# Substitutions in a nanobody against a bacterial putative pre-16S rRNA nuclease

## The starting design

The starting design is a 113-residue nanobody (VHH), modelled against a mostly helical patch of a bacterial putative pre-16S rRNA nuclease. All structures and outcomes here are predictions rather than measurements, and real binding may differ.

Target sequence: MDILKALGVDYGEVRIGIACSDDLGMFAHPLETVQACEANPIARIAEIIDQKSIEIIVIGMPRSLDGSYGKAAQKVSDFVDKITSAMPTIKVVTQDERFTTTLAQQKLHDAGHSIKSSRHLIDQAAAVEILQSYLDGKKYEPT

Starting nanobody: DVQLVESGGGLVQPGGSLRLSCAASESIANSRLMAWYRQGPGEQRELVAVIFRSGSTRYADSVKGRFTISRDNAKNMVYLLMSNLRPEDTAVYYCNRDFEPPWGQGTQVTVSS

Backbone model:
């Protein structure tokens, strides 16, 4: 069984949500929120990769409600290009995730958080959903 | 707005050693990482080595075991110790902070008999 330490990424132009897999590759956990416009987001992600011994990045690829890709998907693609240019040995996988932020907002609301008080948690929760979906799919892949 | 000035390049025989230096105009203690890149004639810049704020290092496969990146935060200096140099190491070497512009002018390393 090939257990890869993975990082889940919910890209945003202002904030980037980060999640990390457990050592067994079964569960995703929130890690942090990176400020895209005020920080060096690629350098911070490289730091996290080093600190957590990450072997793969799983990043959400947003779709419009009709299932098409738009400007948001292009911005994710541009961000992925920056990552692979800076860290060519890291594996990057896109996960097609519609409504991930909405689902994360609903889960936090169900737990009693307001949107204003939970914005950084929303980003991390979306990253968890992206990574967990990948880990769940990986579990059932033929070997 | 950091300025990075590379130095220490030169002509060296195969198997030889060089130590590159990078002087930063601002403190590098708060930088998440410092890196060395190189660019051969007509090629894209390629990552050679990274040193993180933690002191952890990473290297391109082509230079592992031969090159050592280090930093001196008190002097705002980054170094690349290159040993057992090969002709394919010939390039302009660039220091970089946090994978972001700006780039300096670089320092030429030429490995030739």
């Amino acid at each position: 069984m090939d257990i890869l330490k993975a990082l889940g990424v919910d890209y945003g132009e202002v904030r980037i949500g980060i999640a990390c897999s457990d050592d067994l590759g079964m569960f995703a956990h929130p890690l942090e929120t990176v400020q895209a416009c005020e920080a060096n987001p690629i350098a911070r992600i490289a730091e996290i990769i080093d600190q957590k011994s990450i072997e793969i990045i799983v990043i959400g690829m947003p779709r419009s409600l009709d299932g098409s890709y738009g400007k948001a998907a292009q911005k994710v693609s541009d961000f992925v290009d920056k990552i692979t240019s800076a860290m060519p040995t890291i594996k990057v996988v896109t996960q097609d995730e519609r409504f991930t932020t909405t689902l994360a907002q609903q889960k936090l609301h169900d737990a009693g958080h307001s949107i204003k008080s939970s914005r950084h948690l929303i980003d991390q929760a979306a990253a968890v959903e992206i990574l967990q979906s990948y880990l769940d799919g990986k579990k059932y892949e033929p070997t | 707005d950091v300025q990075l000035v590379e130095s220490g390049g030169g002509l060296v025989q195969p198997g030889g050693s060089l130590r590159l230096s990078c002087a930063a105009s601002e403190s590098i203690a708060n930088s998440r990482l410092m890196a060395w890149y190189r660019q051969g004639p007509g090629e894209q810049r390629e990552l050679v080595a990274v040193i993180f704020r933690s002191g952890s290092t990473r290297y391109a496969d082509s230079v592992k075991g031969r090159f050592t990146i280090s930093r001196d935060n008190a002097k705002n200096m980054v170094y690349l110790l290159m040993s057992n140099l090969r002709p394919e190491d010939t390039a302009v070497y660039y220091c970089n902070r946090d994978f972001e512009p700006p780039w300096g002018q670089g320092t030429q390393v030429t490995v030739s008999s």

Residues are numbered sequentially along each chain, not by an antibody scheme.

All three binding loops touch the target. In CDR1, Arg32 lies against target Ala43, Arg44 and Glu47, forming a salt bridge with the glutamate while sitting near the like charge of Arg44. Binder Leu33 also touches Ala43. In CDR2, Phe52 rests on target Ala46, Glu47 and Asp50. Binder Arg53 pairs with Glu47, while Ser56 and Arg58 engage Asp50 through a hydrogen bond and a salt bridge, respectively. In CDR3, Asp98 and Glu100 meet target Asn40, and Phe99 lies on target Ile42 and Ala86.

Each trial is compared with the reference, the best design so far.

## Trial 1: D98N

The substitution D98N is predicted to improve binding. Asparagine keeps the shape of aspartate without its charge. It still touches target Asn40 and Ala43 but gives up the hydrogen bond to Asn40, while binder Arg32 gains one to the backbone of target Ala39. The benefit may therefore be partly indirect. This variant becomes the reference.

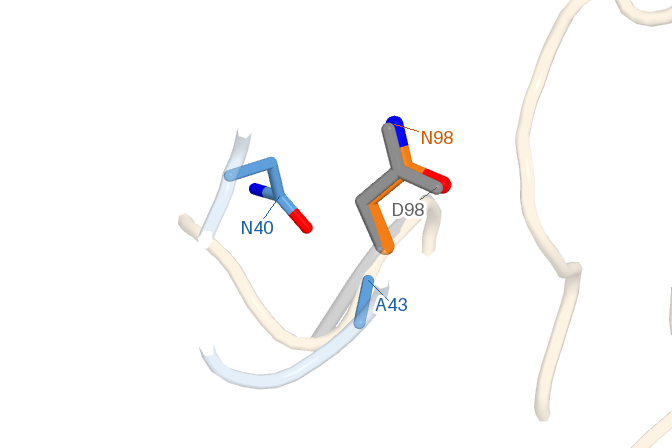
D98N is shown with the old side chain in gray, the new one in orange, and target Asn40 and Ala43 in blue. Each close-up shows one of several predicted models, with close polar atoms joined by dashes; the text goes by what most predictions agree on, which may be fewer bonds.

## Trial 2: R58N, N98D and P101D

Together, R58N, N98D and P101D come out behind in the prediction. The shorter, neutral Asn58 loses the salt bridge to target Asp50. Binder Asp98 recovers its hydrogen bond to target Asn40, but Glu100 loses its own, and Arg32 releases the target backbone. Position 101 makes no lasting contact either way. The missing salt bridge is a plausible cause, though it is not isolated.

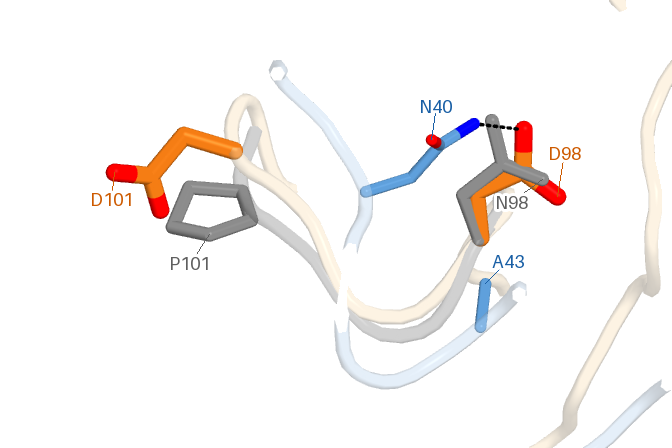
N98D and P101D are shown with target Asn40 and Ala43.

## Trial 3: L33M

L33M is strongly disfavored by the calculation. Methionine touches target Ala43 as leucine does, and binder Arg58 gains contact with target Met87. However, binder Asn98 leaves Asn40 and Ala43, and Arg32 loses its hydrogen bond to the target backbone. The longer, unbranched side chain may disturb its neighbors despite its similar hydrophobicity.

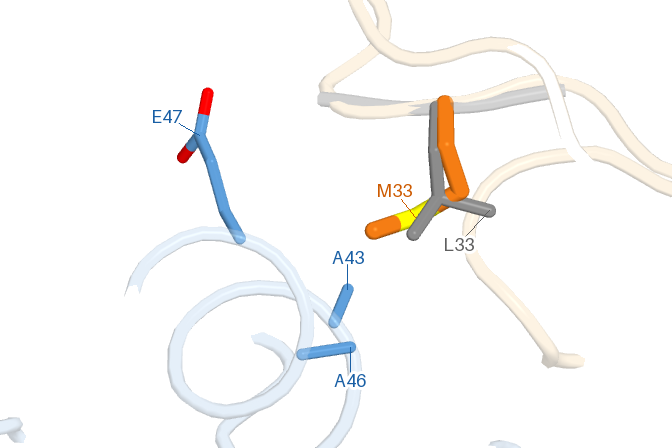
L33M is shown beside target Ala43, Ala46 and Glu47.

## Trial 4: L33Y and F99I

With L33Y and F99I, the nanobody is far less likely to bind, by the model. In the reference, Leu33 touches target Ala43, and Phe99 covers target Ile42, Ala46 and Ala86. The variant cannot be placed reliably, so its contacts are unknown. Tyrosine may crowd the first site, or isoleucine may cover too little of the second.

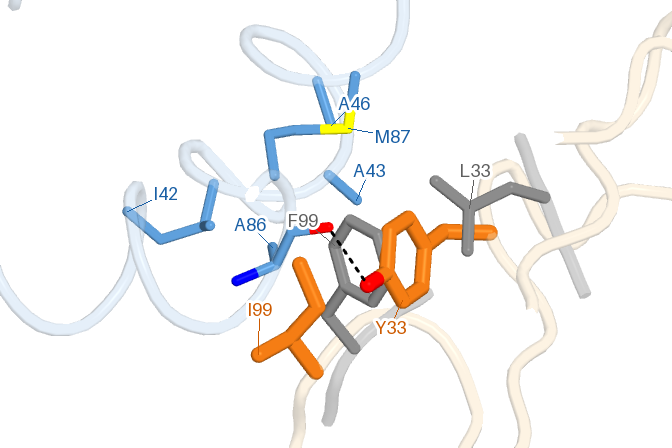
L33Y and F99I appear with target Ile42, Ala43, Ala46 and Ala86.

## Trial 5: R32Y, N98D and P101D

R32Y, N98D and P101D come out about level with the reference. Tyr32 lies against target Ala39, Ala43 and Arg44, giving up arginine's hydrogen bond to Ala39 and salt bridge to Glu47. It also removes a positive charge beside Arg44, although binder Arg53 now sits near that residue. Binder Asp98 touches only Ala43, and Asp101 makes no lasting contact. Gains and losses may cancel, and the reference stays.

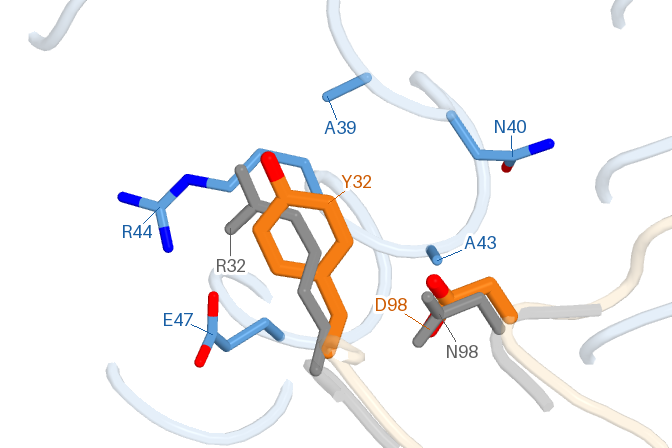
R32Y and N98D appear with target Ala39, Asn40, Ala43, Arg44 and Glu47.

## Trial 6: R32Y, N98E and F99Y

The calculation favors R32Y, N98E and F99Y together. Tyr32 again trades arginine's polar contacts for packing along target Ala39, Ala43 and Arg44, with binder Arg53 near Arg44. Glu98 keeps the contacts with target Asn40 and Ala43 and adds a backbone hydrogen bond to Asn40. Tyr99 covers the same nonpolar patch as phenylalanine, while binder Leu47 loses contact with target Pro88.

No single substitution can take the credit. All three pass into the new reference.

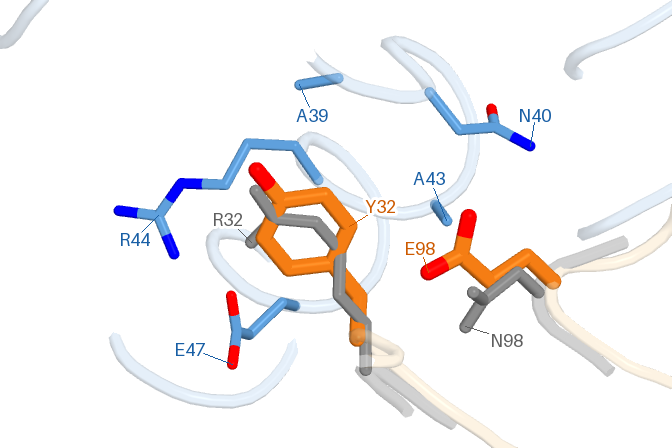
R32Y and N98E are drawn with target Ala39, Asn40, Ala43, Arg44 and Glu47.

## Trial 7: Y32L

Y32L leaves predicted binding about the same. Leucine keeps contact with target Ala43 and Arg44 but not Ala39, and binder Glu98 loses its backbone hydrogen bond to target Asn40. This suggests that neither that bond nor a ring at position 32 is essential. The reference keeps Tyr32.

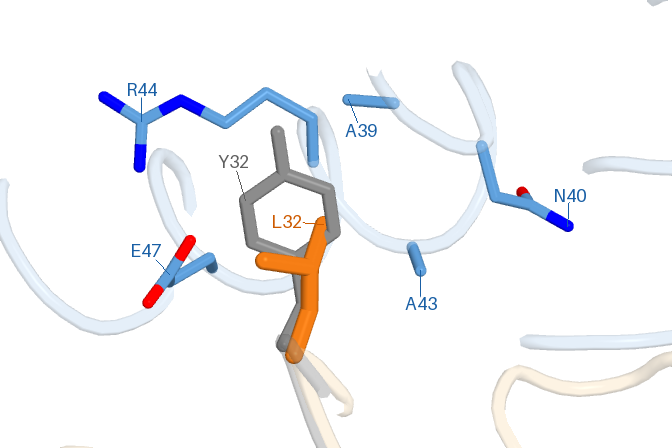
Y32L is shown near target Ala39, Ala43 and Arg44.

## Trial 8: R58N and Y99F

R58N with Y99F is predicted to impair binding. Asn58 again loses the salt bridge to target Asp50. Phe99 stays on target Ile42 and Ala86, exchanging Ala46 for Ala43, and binder Tyr32 gains contact with target Glu47. Both variants carrying R58N fall behind, which points toward the lost charge pair, although each has other substitutions.

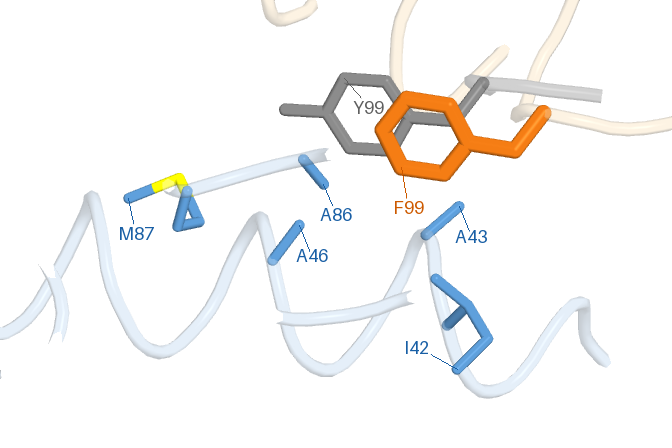
Y99F is drawn with target Ile42, Ala43, Ala46 and Ala86.

## Trial 9: R58F

R58F comes out far behind in the prediction. Phenylalanine cannot replace arginine's salt bridge to target Asp50, and the model finds no dependable arrangement for the complex. This single substitution shows that position 58 matters to the prediction, probably because a positive side chain suits the carboxylate better than a nonpolar ring does.

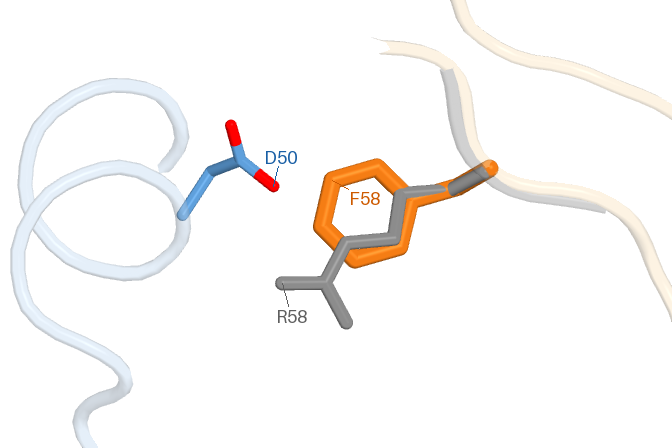
R58F is laid onto the earlier design's pose beside target Asp50.

## Trial 10: R53Y, Y99W and E100T

The combination of R53Y, Y99W and E100T is strongly disfavored by the calculation. It removes the charge that pairs with target Glu47, enlarges the ring over target Ile42, Ala46 and Ala86, and shortens a hydrogen-bond partner of target Asn40. Any of these could hurt, and without a reliable structure the contacts cannot say which.

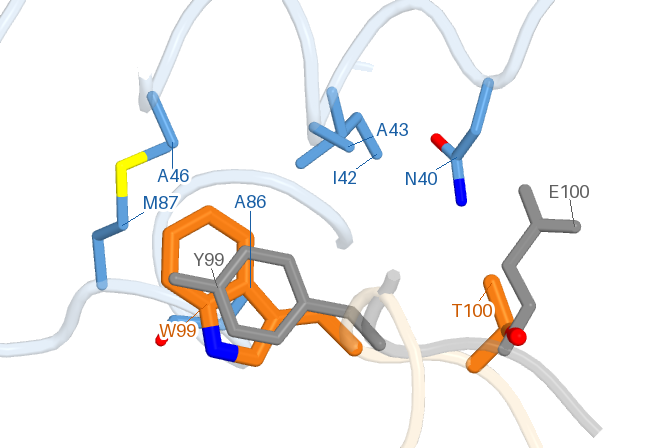
Y99W and E100T appear with target Asn40, Ile42, Ala46 and Ala86.

## Trial 11: L33I, S56D and Y99M

L33I, S56D and Y99M are predicted to impair binding greatly. The variant's placement is uncertain. In the reference, Ser56 hydrogen-bonds to target Asp50, so an aspartate here would probably be repelled. Isoleucine also moves the branch point of the side chain on target Ala43, and methionine removes the ring over target Ile42 and Ala86. These effects cannot be separated.

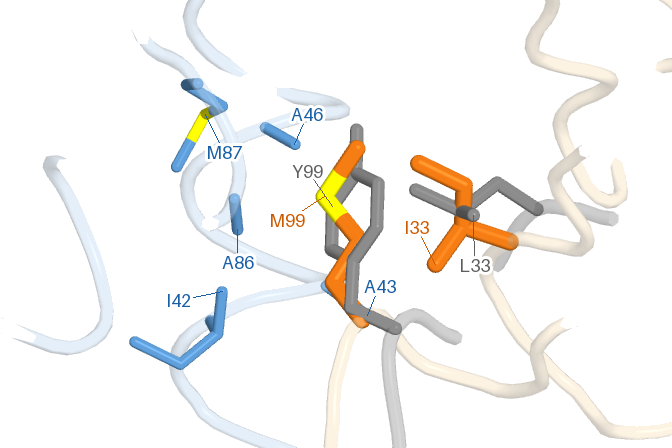
L33I and Y99M are shown with target Ile42, Ala43, Ala46 and Ala86.

## Trial 12: Y32F, R53L and E100N

Y32F, R53L and E100N make binding far less likely, by the model. No trustworthy complex emerges. Phe32 lacks only tyrosine's hydroxyl, and Asn100 offers target Asn40 a shorter, neutral partner. Leu53 cannot form the salt bridge to target Glu47, which makes it a reasonable but unproven suspect.

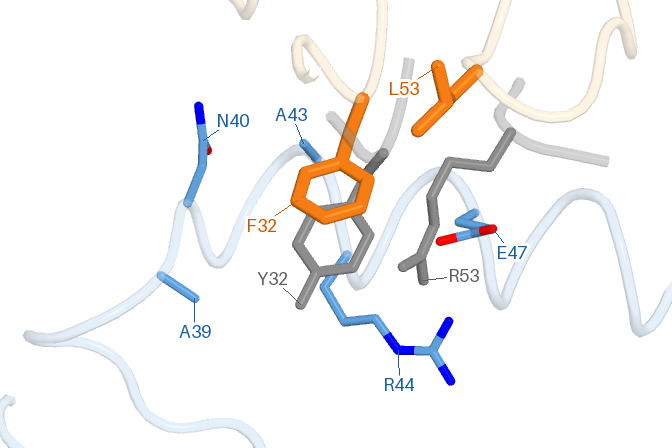
Y32F and R53L are drawn with target Ala39, Ala43, Arg44 and Glu47.

## Trial 13: Y32S and R58K

Y32S with R58K comes out ahead in the prediction. Serine gives up tyrosine's contacts with target Ala39 and Arg44, keeps Ala43, and hydrogen-bonds to Glu47. Lys58 preserves the salt bridge to target Asp50 and also lies against that residue. At target Asn40, binder Glu98 loses its backbone hydrogen bond and Glu100 its packing.

The new bond to Glu47, the fit at Asp50, or both may explain the gain. Both substitutions enter the reference.

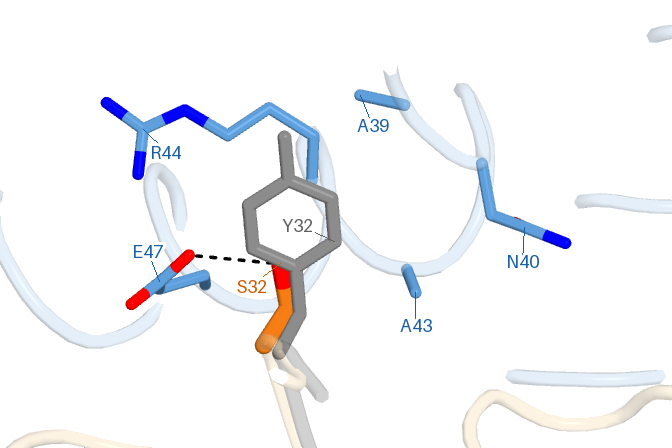
Y32S is shown among target Ala39, Ala43, Arg44 and Glu47.

## Trial 14: S32K

S32K is disfavored by the calculation. Lysine hydrogen-bonds to the backbone of target Ala39 and touches Ala43, Arg44 and Glu47, but serine's hydrogen bond to Glu47 disappears. Binder Arg53 loses its packing on Glu47, and Glu98 trades packing for hydrogen bonds at target Asn40. The added bonds apparently do not repay the disturbance around Glu47.

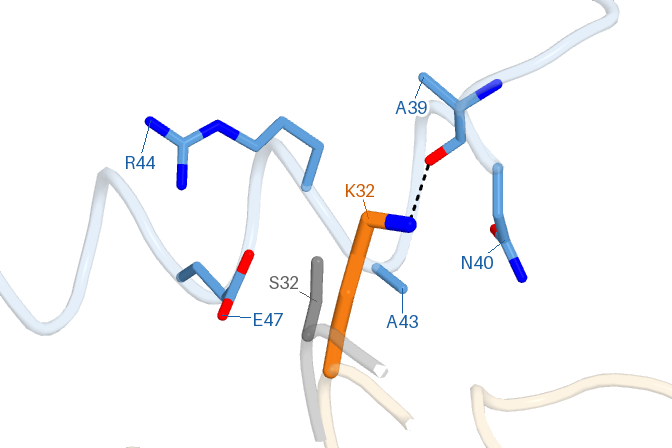
S32K appears with target Ala39, Ala43, Arg44 and Glu47.

## Trial 15: R53I

R53I is predicted to impair binding severely. In the reference, Arg53 lies against target Glu47 and forms a salt bridge with it. Isoleucine is shorter and uncharged, and the variant has no reliable placement. The pairing with Glu47 seems to outweigh any repulsion from nearby target Arg44.

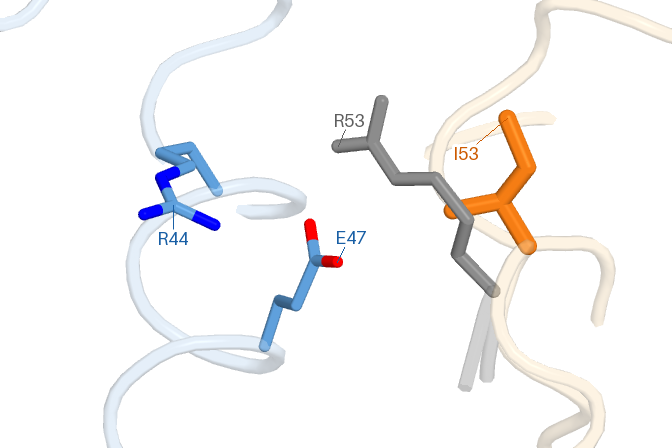
R53I is shown beside target Arg44 and Glu47.

## Trial 16: R53W

R53W falls far behind in the prediction. Tryptophan offers a broad surface but no charge for target Glu47, and again the model cannot settle on a complex. Since aliphatic and aromatic replacements both fare poorly alone, bulk appears to be no substitute for arginine's salt bridge.

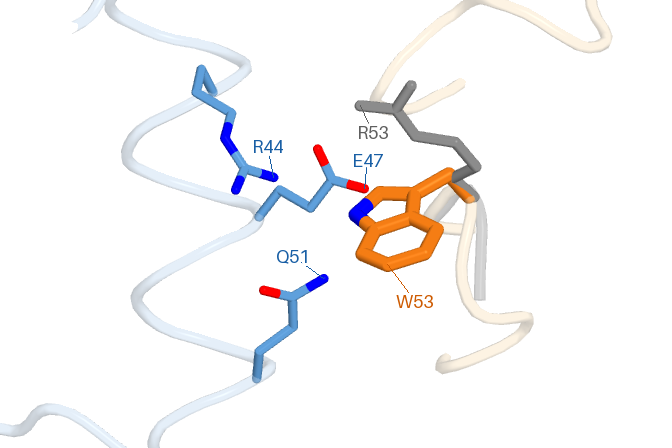
R53W is laid onto the earlier design's pose with target Arg44, Glu47 and Gln51.

## Trial 17: F52V and Y99G

The calculation strongly disfavors F52V with Y99G. In the reference, Phe52 covers target Ala46, Glu47 and Asp50, while Tyr99 covers target Ile42, Ala43, Ala46 and Ala86. Without the two rings, the nanobody cannot be placed with confidence. Lost packing is the likely reason, and glycine may also loosen CDR3, but each substitution's share is unknown.

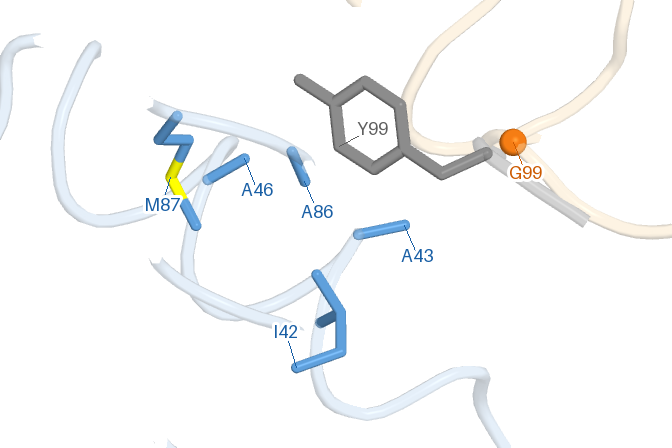
Y99G is laid onto the earlier design's pose with target Ile42, Ala43, Ala46 and Ala86.

## Trial 18: S32E, S56D and E98D

With S32E, S56D and E98D, binding is much less likely, by the model. The two serines hydrogen-bond to target Glu47 and Asp50 in the reference, so their replacements would set acid against acid. E98D shortens the side chain on target Asn40 and Ala43. Repulsion is a plausible explanation, though there is no dependable structure to support it.

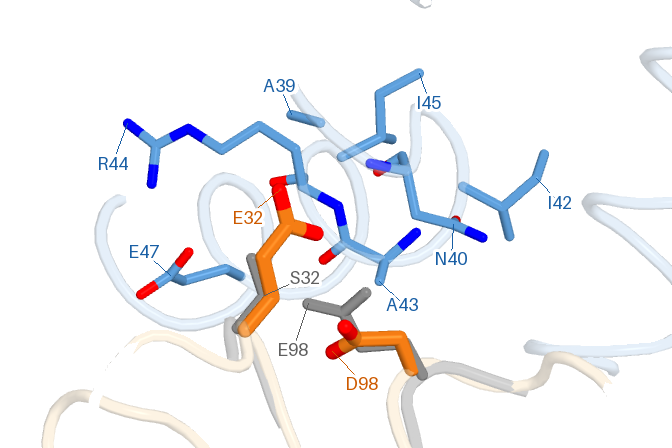
S32E and E98D are laid onto the earlier design's pose with target Asn40, Ala43, Arg44 and Glu47.

## The resulting design

The best design overall comes from trial 13 and differs from the start by R32S, R58K, D98E and F99Y. It comes out far ahead of the start in the prediction, and its interface is modelled with moderate confidence.

Final nanobody: DVQLVESGGGLVQPGGSLRLSCAASESIANSSLMAWYRQGPGEQRELVAVIFRSGSTKYADSVKGRFTISRDNAKNMVYLLMSNLRPEDTAVYYCNREYEPPWGQGTQVTVSS

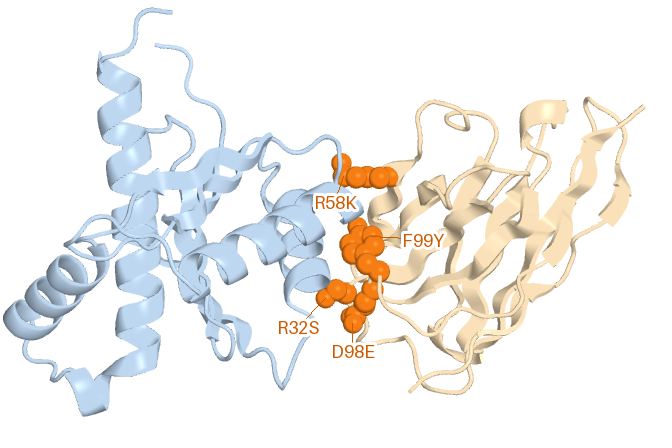
The final complex shows the target in pale blue and the binder in pale orange, with side chains that differ from the start as orange spheres.

## What this target wants from a binder

The predictions favor positive partners for two acids on the target helix: arginine at binder position 53 for Glu47, and lysine or arginine at 58 for Asp50. In the best design, serines at 32 and 56 add hydrogen bonds to the same acids. Position 32 is comparatively tolerant, with tyrosine and leucine about equal, although lysine falls behind serine.

Around these charge pairs, the favored designs keep Leu33 on target Ala43, Phe52 along the helix, and phenylalanine or tyrosine at 99 over target Ile42 and Ala86. Polar residues at binder positions 98 and 100 meet target Asn40, though extra hydrogen bonds there do not reliably help.

The predictions argue against nonpolar replacements at 53 or 58, and against methionine at 33. Less directly, since the evidence comes from combined substitutions, they also discourage placing acids opposite Glu47 and Asp50 or removing the rings at 52 and 99.